# Design review: a minibinder for a Thorsellia A/B barrel domain

The target was the stress responsive A/B barrel domain from Thorsellia.

Target sequence: MIRHIVLFRLHEFADGFDKNTNIERVKAALLACKSLPGIEKFEVITAKDGLEATMDVLLDTVFTDKSALDAYQVAPIHQEAVELIGKVRSARECFDYEI

Starting binder sequence: MSSEELSEEEAKAAAKRMIKLIEELKDKAKKNGNKEAEAKLEDILKSLRELLKKGPKATVDPDSD

Folding the sequences together gives this model.
């Protein structure tokens, strides 16, 4: 299995919305990917849930294998999330590893 | 667009950096009384600490979300 962890910081204002609204938009776009095949865990943690300042959104996912991760990355619904996140994030950290 | 496989030493350094960041987030979740977020963050920390014990293989993808 592959664990895929991503953290984002968002701009205070981007794409016509404030940070709190963009946190909700990013969370919804990420969660829309939850039904893709080969996902064992899909969790989104946000600053609204008690995180503060350094990062605003955390994605924690577990895939059955690298093929499932690769399919996720190219899926149209994921590409929609990538497009939105690219408009609103000011920072990103990513780490993938086998579990 | 492309992933980069890390050397063992690079993977250890990246995992330690991720642990420090997630420990900070967990401490803030604890201060705010968010036990659900605290538990989810602790689960990630346990997984990363186990990775460090096993001689990590890891990848970074600057374009992956």
């Amino acid at each position: 299995m592959i664990r895929h962890i991503v953290l984002f910081r968002l701009h205070e204002f981007a794409d016509g919305f404030d940070k709190n609204t963009n946190i909700e938009r990013v969370k919804a776009a990420l969660l829309a990917c939850k039904s893709l095949p080969g996902i064992e865990k899909f969790e989104v943690i946000t600053a609204k849930d008690g995180l503060e300042a350094t990062m605003d959104v955390l994605l924690d996912t577990v895939f059955t294998d690298k093929s499932a991760l690769d399919a996720y990355q190219v899926a149209p619904i994921h590409q929609e999330a990538v497009e939105l996140i690219g408009k609103v994030r000011s920072a990103r950290e990513c780490f993938d590893y086998e579990i | 667009m492309s992933s980069e496989e890390l050397s063992e030493e690079e993977a250890k350094a990246a995992a330690k950096r991720m642990i420090k960041l997630i420990e900070e987030l967990k401490d803030k979740a604890k201060k705010n009384g968010n036990k659900e977020a605290e538990a989810k963050l602790e689960d990630i920390l346990k997984s990363l600490r186990e990775l460090l014990k096993k001689g990590p293989k890891a990848t970074v993808d600057p374009d992956s979300d």

All structures and outcomes here were predicted by computation, and none was tested by experiment.

## The helical face and the tail

The first candidate made the replacement Leu48Met in the binder's second helix. All told, it was predicted to bind more weakly than the starting sequence, which remained the working design. Methionine lay against the target's Phe95 and Tyr97, as leucine had, while binder Leu21 lost contact with target Met55. The branched, less flexible leucine may have fitted this aromatic surface better.

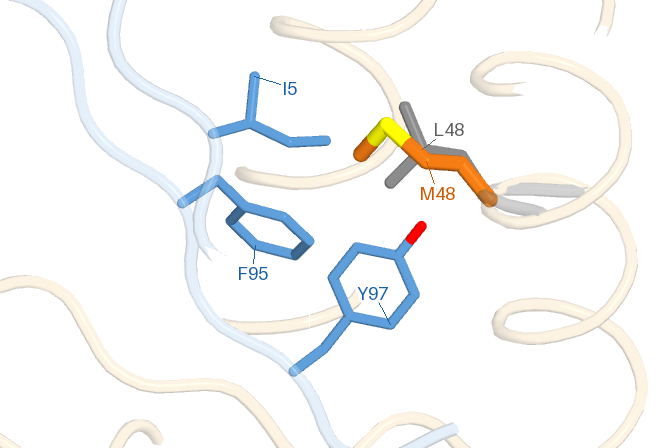
Leu48Met beside target Ile5, Phe95 and Tyr97, with the old side chain in gray, the new one in orange and the target's residues in blue. Throughout, dashed lines are the polar contacts of just the one model drawn; a bond that most other predictions lack is treated as absent in the text.

Once Leu21Trp+Ile44Tyr was made, one replacement in each helix, the predicted grip was far looser. Leu21 had rested against the target's Leu7 and Met55, and Ile44 against its Ile5, Leu58 and Asp60. Neither new ring could be placed reliably. Crowding was a plausible cause, but this pair could not show which replacement was responsible.

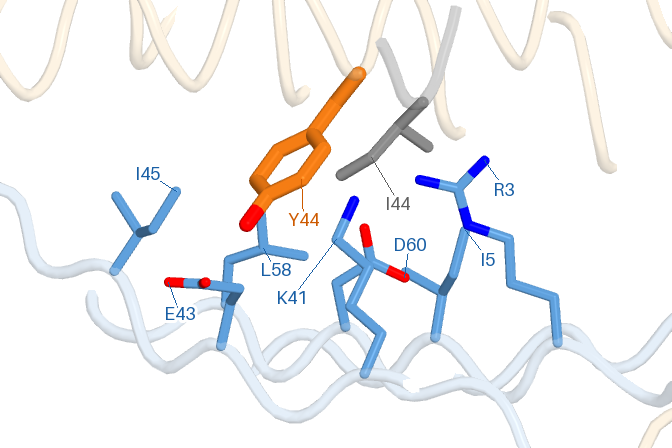
Ile44Tyr among target Arg3, Ile5, Lys41, Glu43, Ile45, Leu58 and Asp60.

The Ile44Asp+Thr59Lys candidate, modelled with the target, appeared to be a far weaker binder. Asp44 formed salt bridges with the target's Arg3 and Lys41, but gave up isoleucine's nonpolar contacts and brought a negative charge near target Asp60. In the tail, the binder's C-terminal loop, Lys59 kept the backbone hydrogen bond to target Asp96. The contacts pointed to a poorly accommodated charge at position 44, although that replacement was not isolated.

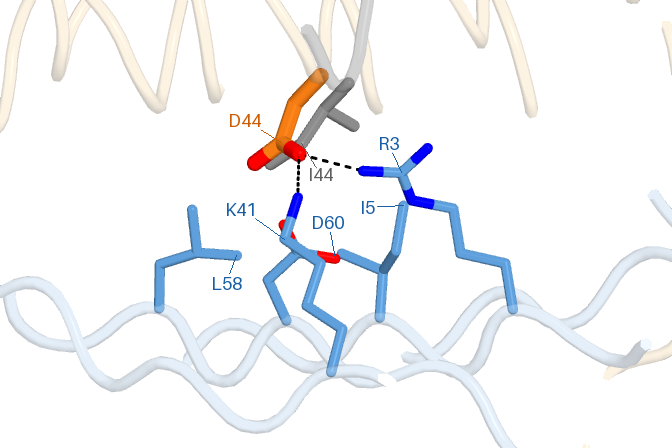
Ile44Asp with target Arg3, Ile5, Lys41, Leu58 and Asp60.

When the binder took on Glu24Val+Ser64Ala, the predicted result was a loss of binding. In the first helix, Glu24 had only grazed target Thr54, and valine found no lasting contact. In the tail, Ala64 kept the backbone hydrogen bond to target Arg92 but, lacking a hydroxyl, lost serine's bond to target Gln73. That loss may have contributed.

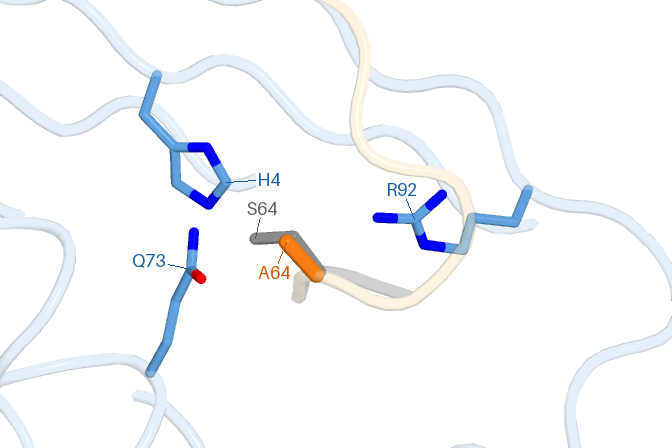
Ser64Ala near target His4, Gln73 and Arg92.

The computed effect of Ile44Tyr alone, judged against the working design, was a large reduction in binding. Isoleucine's contacts with the target's Ile5, Leu58 and Asp60 gave way to an uncertain placement. Tyrosine was therefore damaging even without Leu21Trp, probably because its ring was too large for the space.

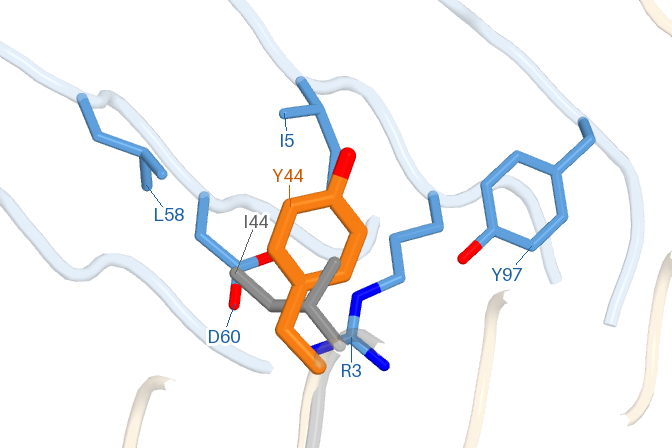
Ile44Tyr with target Arg3, Ile5, Leu58, Asp60 and Tyr97.

With Thr59Ser, the binder was predicted to grip the target less well. The backbone pairing with target Asp96 survived, but farther along the tail, Pro62 lost its backbone hydrogen bond to target Arg92. Threonine's branching favors an extended backbone and may have steadied the tail in this particular design.

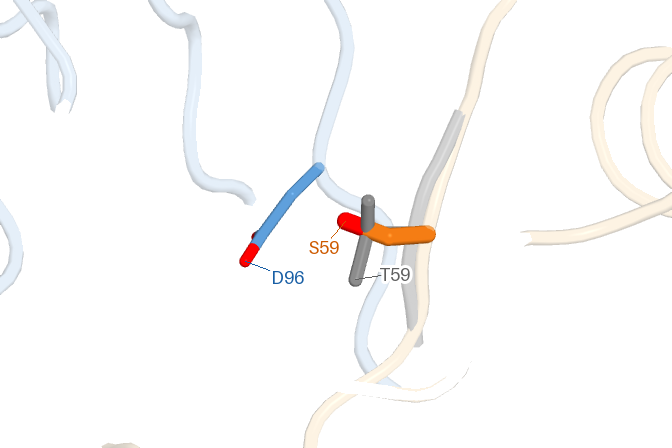
Thr59Ser opposite target Asp96.

Overall, the Ala29Pro+Ile44Asp candidate was predicted to bind far more weakly. Ala29, in the first helix, had only brushed target Gly50, whereas Ile44 had sat against the target's Ile5, Leu58 and Asp60. Neither new residue had a dependable position in the complex. Proline could have disrupted the helix, and aspartate again removed a nonpolar side chain, so either might have been responsible.

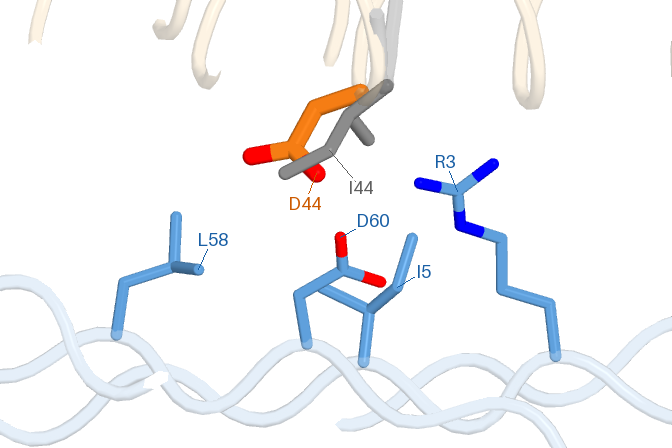
Ile44Asp, with the variant laid onto the earlier design's pose, near target Arg3, Ile5, Leu58 and Asp60.

## The C-terminus and the surface around target Phe95

Once Ala15Gly+Asp65Tyr was made, the predicted grip was about as tight as that of the working design, still the starting sequence. Glycine reduced the first helix's contact with target Phe95 to a light touch at that position. The terminal Tyr65 kept aspartate's contacts with the target's Phe8, Val82 and Ile85 and its backbone bonds to target His4 and Tyr72. It traded the salt bridge with target Arg92 for packing and added hydrogen bonds to target His78 and Arg89. Gains and losses may have cancelled, and the pair was not kept.

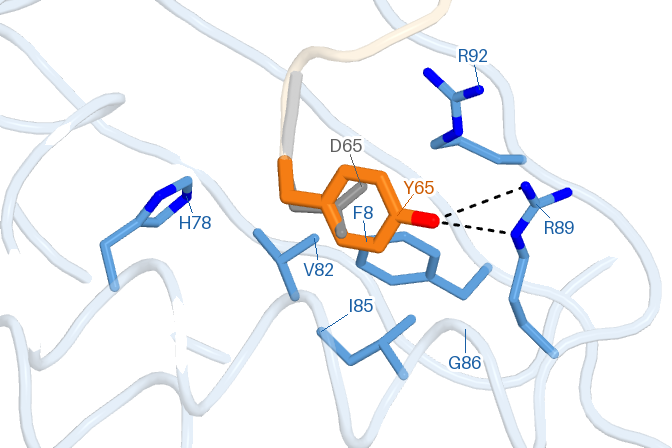
Asp65Tyr among target Phe8, His78, Val82, Ile85, Arg89 and Arg92.

The Leu51Val+Ser64Gln candidate seemed a weaker binder in the modelled complex. In the binder's second helix, the shorter Val51 still reached target Tyr97 but no longer Phe95. Gln64 leaned against target Gln73 without serine's hydrogen bond. New contacts elsewhere, including a backbone pairing of binder Lys57 with target Glu98, apparently did not compensate.

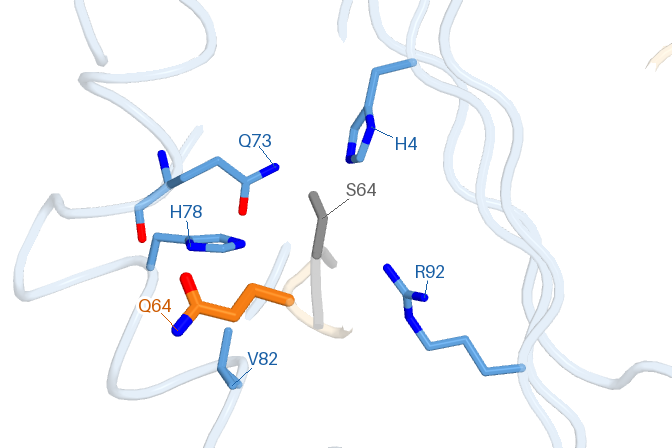
Ser64Gln with target His4, Gln73, His78, Val82 and Arg92.

Giving the binder Ala58Val led to a predicted loss of binding. This tail position met target Phe95 with either side chain, so the extra bulk found no new partner. Far away, binder Lys28 stopped resting against target Glu52. The contacts did not clearly explain the result.

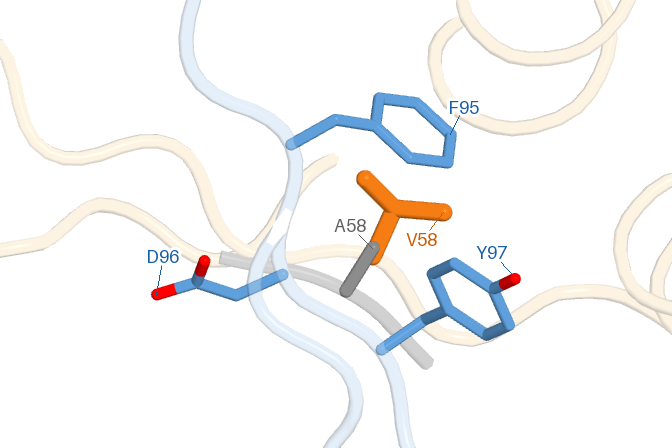
Ala58Val beside target Phe95, Asp96 and Tyr97.

The predicted effect of Ala11Ile+Asp65Tyr was a reduction in binding. Position 11, in the first helix, remained at the fringe of target Phe95. Tyr65 again bonded to target Arg89 and gave up the Arg92 salt bridge, but this time it also lost the contacts with target Tyr72 and Ile85. Binder Asp61 lost its backbone bond to target Arg92 as well. The tail seemed less well seated, though neither replacement could be blamed alone.

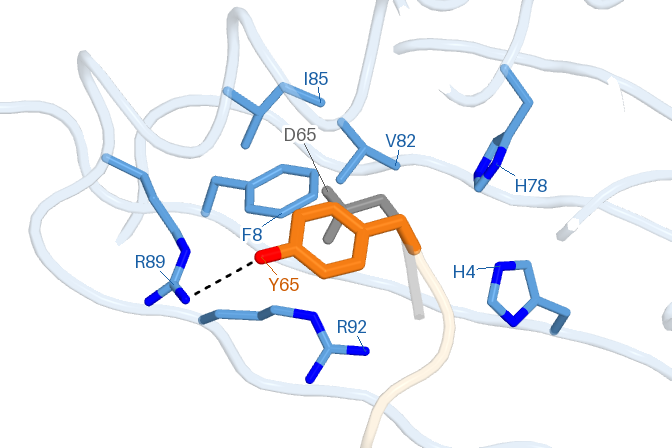
Asp65Tyr with target His4, Phe8, His78, Val82, Ile85, Arg89 and Arg92.

## The patch around target Ile45 and the middle of the tail

With Lys28His+Lys40Phe, the binder had a poorer predicted grip. His28, in the first helix, touched the target's Glu52 and Ala53 but lacked lysine's hydrogen bond to the Glu52 backbone. Phe40, in the second, extended its reach from the target's Glu43 and Ile45 to Leu58 and Asp60. Removing positive charges beside acidic target residues may have cost more than the added contact returned.

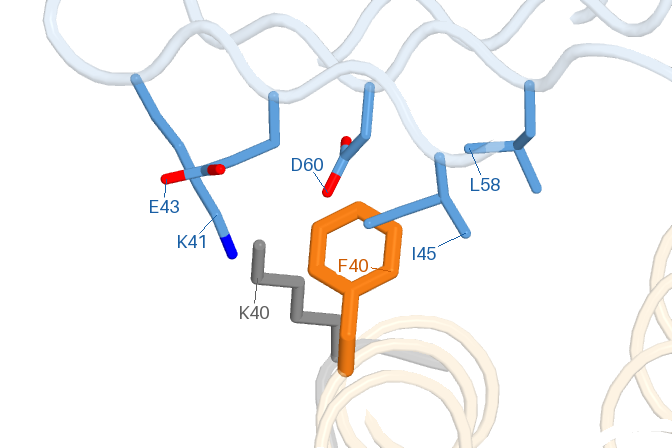
Lys40Phe over target Lys41, Glu43, Ile45, Leu58 and Asp60.

All told, the Asp61Ile candidate was expected to bind more weakly. Asp61 had made a backbone hydrogen bond to target Arg92, whereas isoleucine held no consistent contact. A branched, nonpolar side chain may have shifted this stretch of the tail.

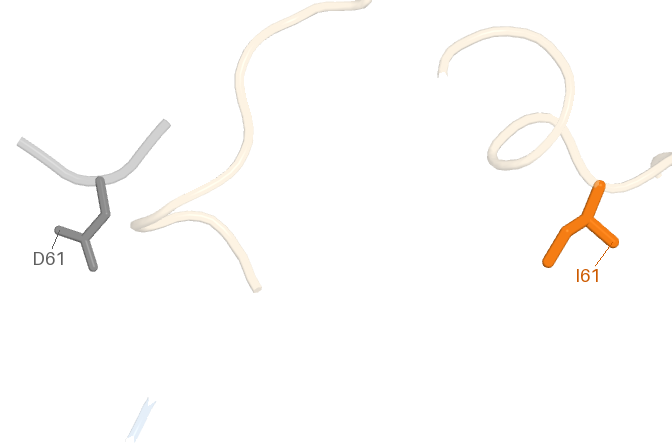
Asp61Ile, with the old binder laid onto the new pose and no target residue close enough to be drawn.

Once Ala37Leu was made, the binder was predicted to grip more tightly, and this candidate became the working design. Near the start of the second helix, alanine had scarcely reached the target's Ile45 and Asp49, while leucine settled against its Gly50. Neighboring contacts rearranged: binder Asn32 gained a hydrogen bond to target Glu52, binder Met18 moved from target Leu7 to Ile5, and binder Leu25 picked up Leu7. Binder Leu21 and Lys40 lost touch with target Met55 and Ile45, respectively. The longer side chain probably filled space that alanine had left open.

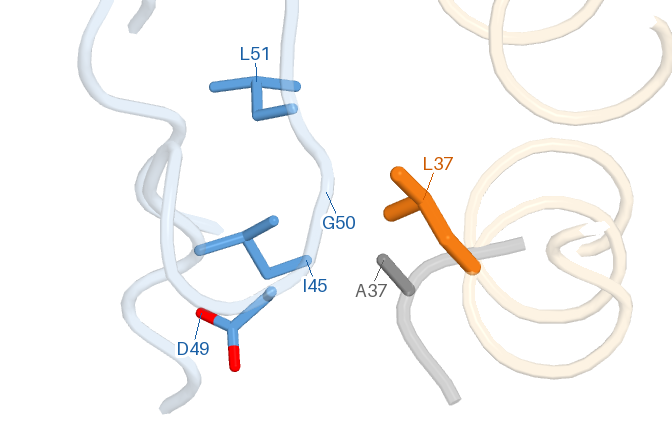
Ala37Leu beside target Ile45, Asp49, Gly50 and Leu51.

The Asp61Asn candidate, modelled on this new background, seemed no different as a binder and was not kept. Asparagine preserved the backbone bond to target Arg92 but dropped the bond that Asp61 now made to target Gln73. Binder Ser64 also lost a bond to target His4. These polar contacts apparently counted for little here.

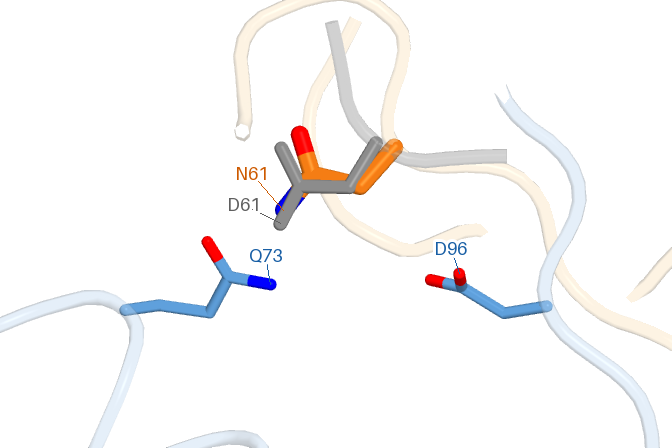
Asp61Asn near target Gln73 and Asp96.

When the working design took on Thr59Ser, the result was essentially no change in predicted binding, and threonine stayed. The backbone pairing with target Asp96 held, while binder Leu25 lost contact with target Leu7. The same replacement had hurt the starting sequence, so the value of threonine's methyl group seemed to depend on the surrounding design.

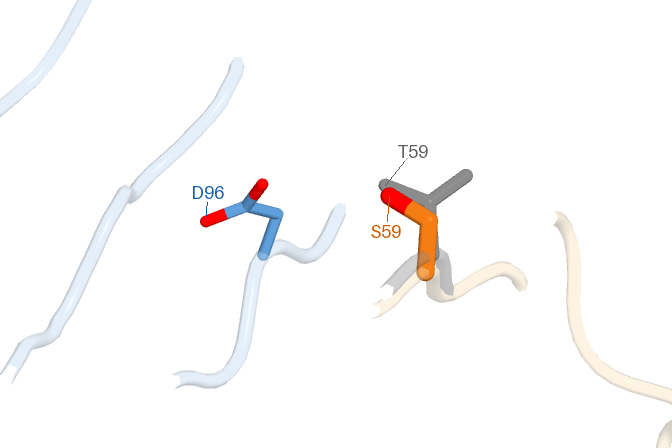
Thr59Ser next to target Asp96.

The computed effect of Leu41Trp+Pro56Gly was an improvement in binding, and both replacements joined the working design. In the second helix, Leu41 had only skimmed target Leu58, but tryptophan spread across the target's Ile45, Leu51 and Leu58. In the loop after that helix, Pro56 had made no regular contact, whereas Gly56 lightly touched target Glu98 and binder Lys57 gained a backbone pairing with it. Binder Met18 lost its contacts with target Glu93, Cys94 and Phe95. The broad indole ring plausibly suited the nonpolar patch, and glycine may have freed the loop to pair, but their contributions were not separated.

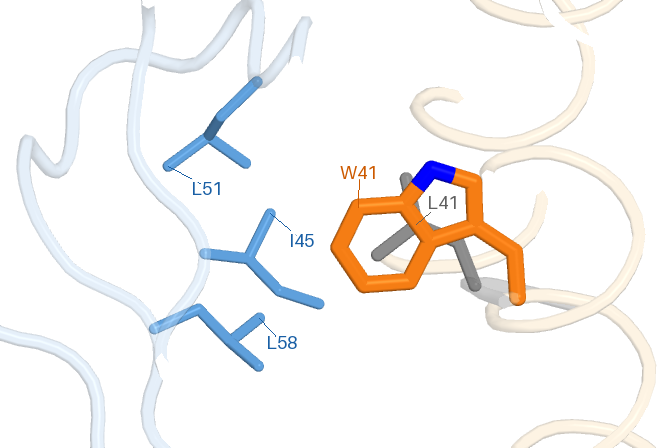
Leu41Trp against target Ile45, Leu51 and Leu58.

With Asp61Asn, the updated design was predicted to grip about the same. Asp61 now made only glancing contact with the target's Gln73 and Cys94, and asparagine formed a hydrogen bond to Gln73. That bond brought no evident benefit, and the replacement was not carried forward.

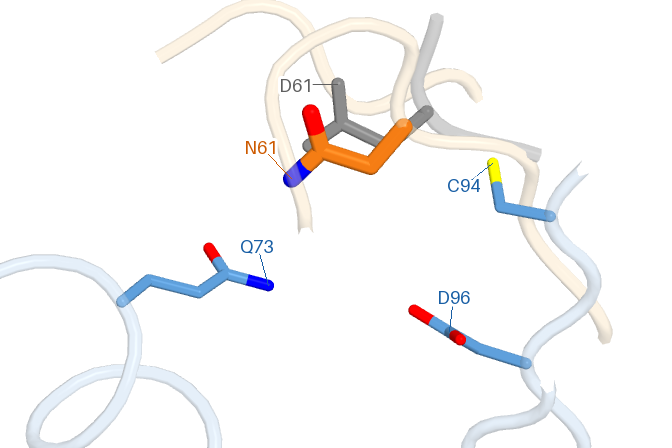
Asp61Asn with target Gln73, Cys94 and Asp96.

## The whole interface

The best design overall carried Ala37Leu+Leu41Trp+Pro56Gly. It was predicted to bind far better than the starting sequence, and its interface was modelled with confidence.

Final binder sequence: MSSEELSEEEAKAAAKRMIKLIEELKDKAKKNGNKELEAKWEDILKSLRELLKKGGKATVDPDSD

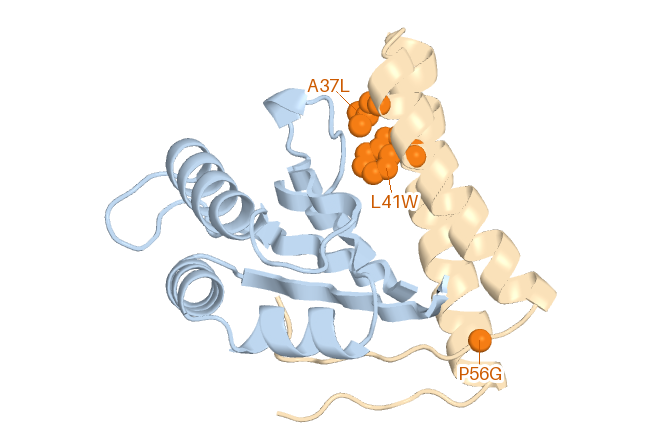
The whole final complex, with the target in pale blue, the binder in pale orange and the side chains that differ from the start as orange spheres.

The predictions favored larger nonpolar side chains where the binder's second helix met the target's Ile45, Gly50, Leu51 and Leu58: leucine at position 37, and tryptophan at 41 in combination with glycine at 56. Added bulk was not favored everywhere. Binder position 44 did best as isoleucine, and every candidate with tyrosine or aspartate there fared far worse. Over the target's Phe95 and Tyr97, the preferred binder residues were Leu48, Leu51 and a small Ala58, although Leu51 was changed only in a pair.

Polar contacts surrounded this core. Binder Asp43 and Ser47 engaged target Arg3, while binder Lys28 and Lys40 faced target Glu52 and Glu43, and replacing both lysines was unfavorable. In the tail, Lys57 and Thr59 paired through their backbones with target Glu98 and Asp96, Ser64 bonded to target Gln73, and Asp65 formed a salt bridge with target Arg92. The predictions favored keeping that tail intact, with threonine the safer choice at 59, serine at 64, and aspartate or asparagine at 61, where isoleucine was best avoided.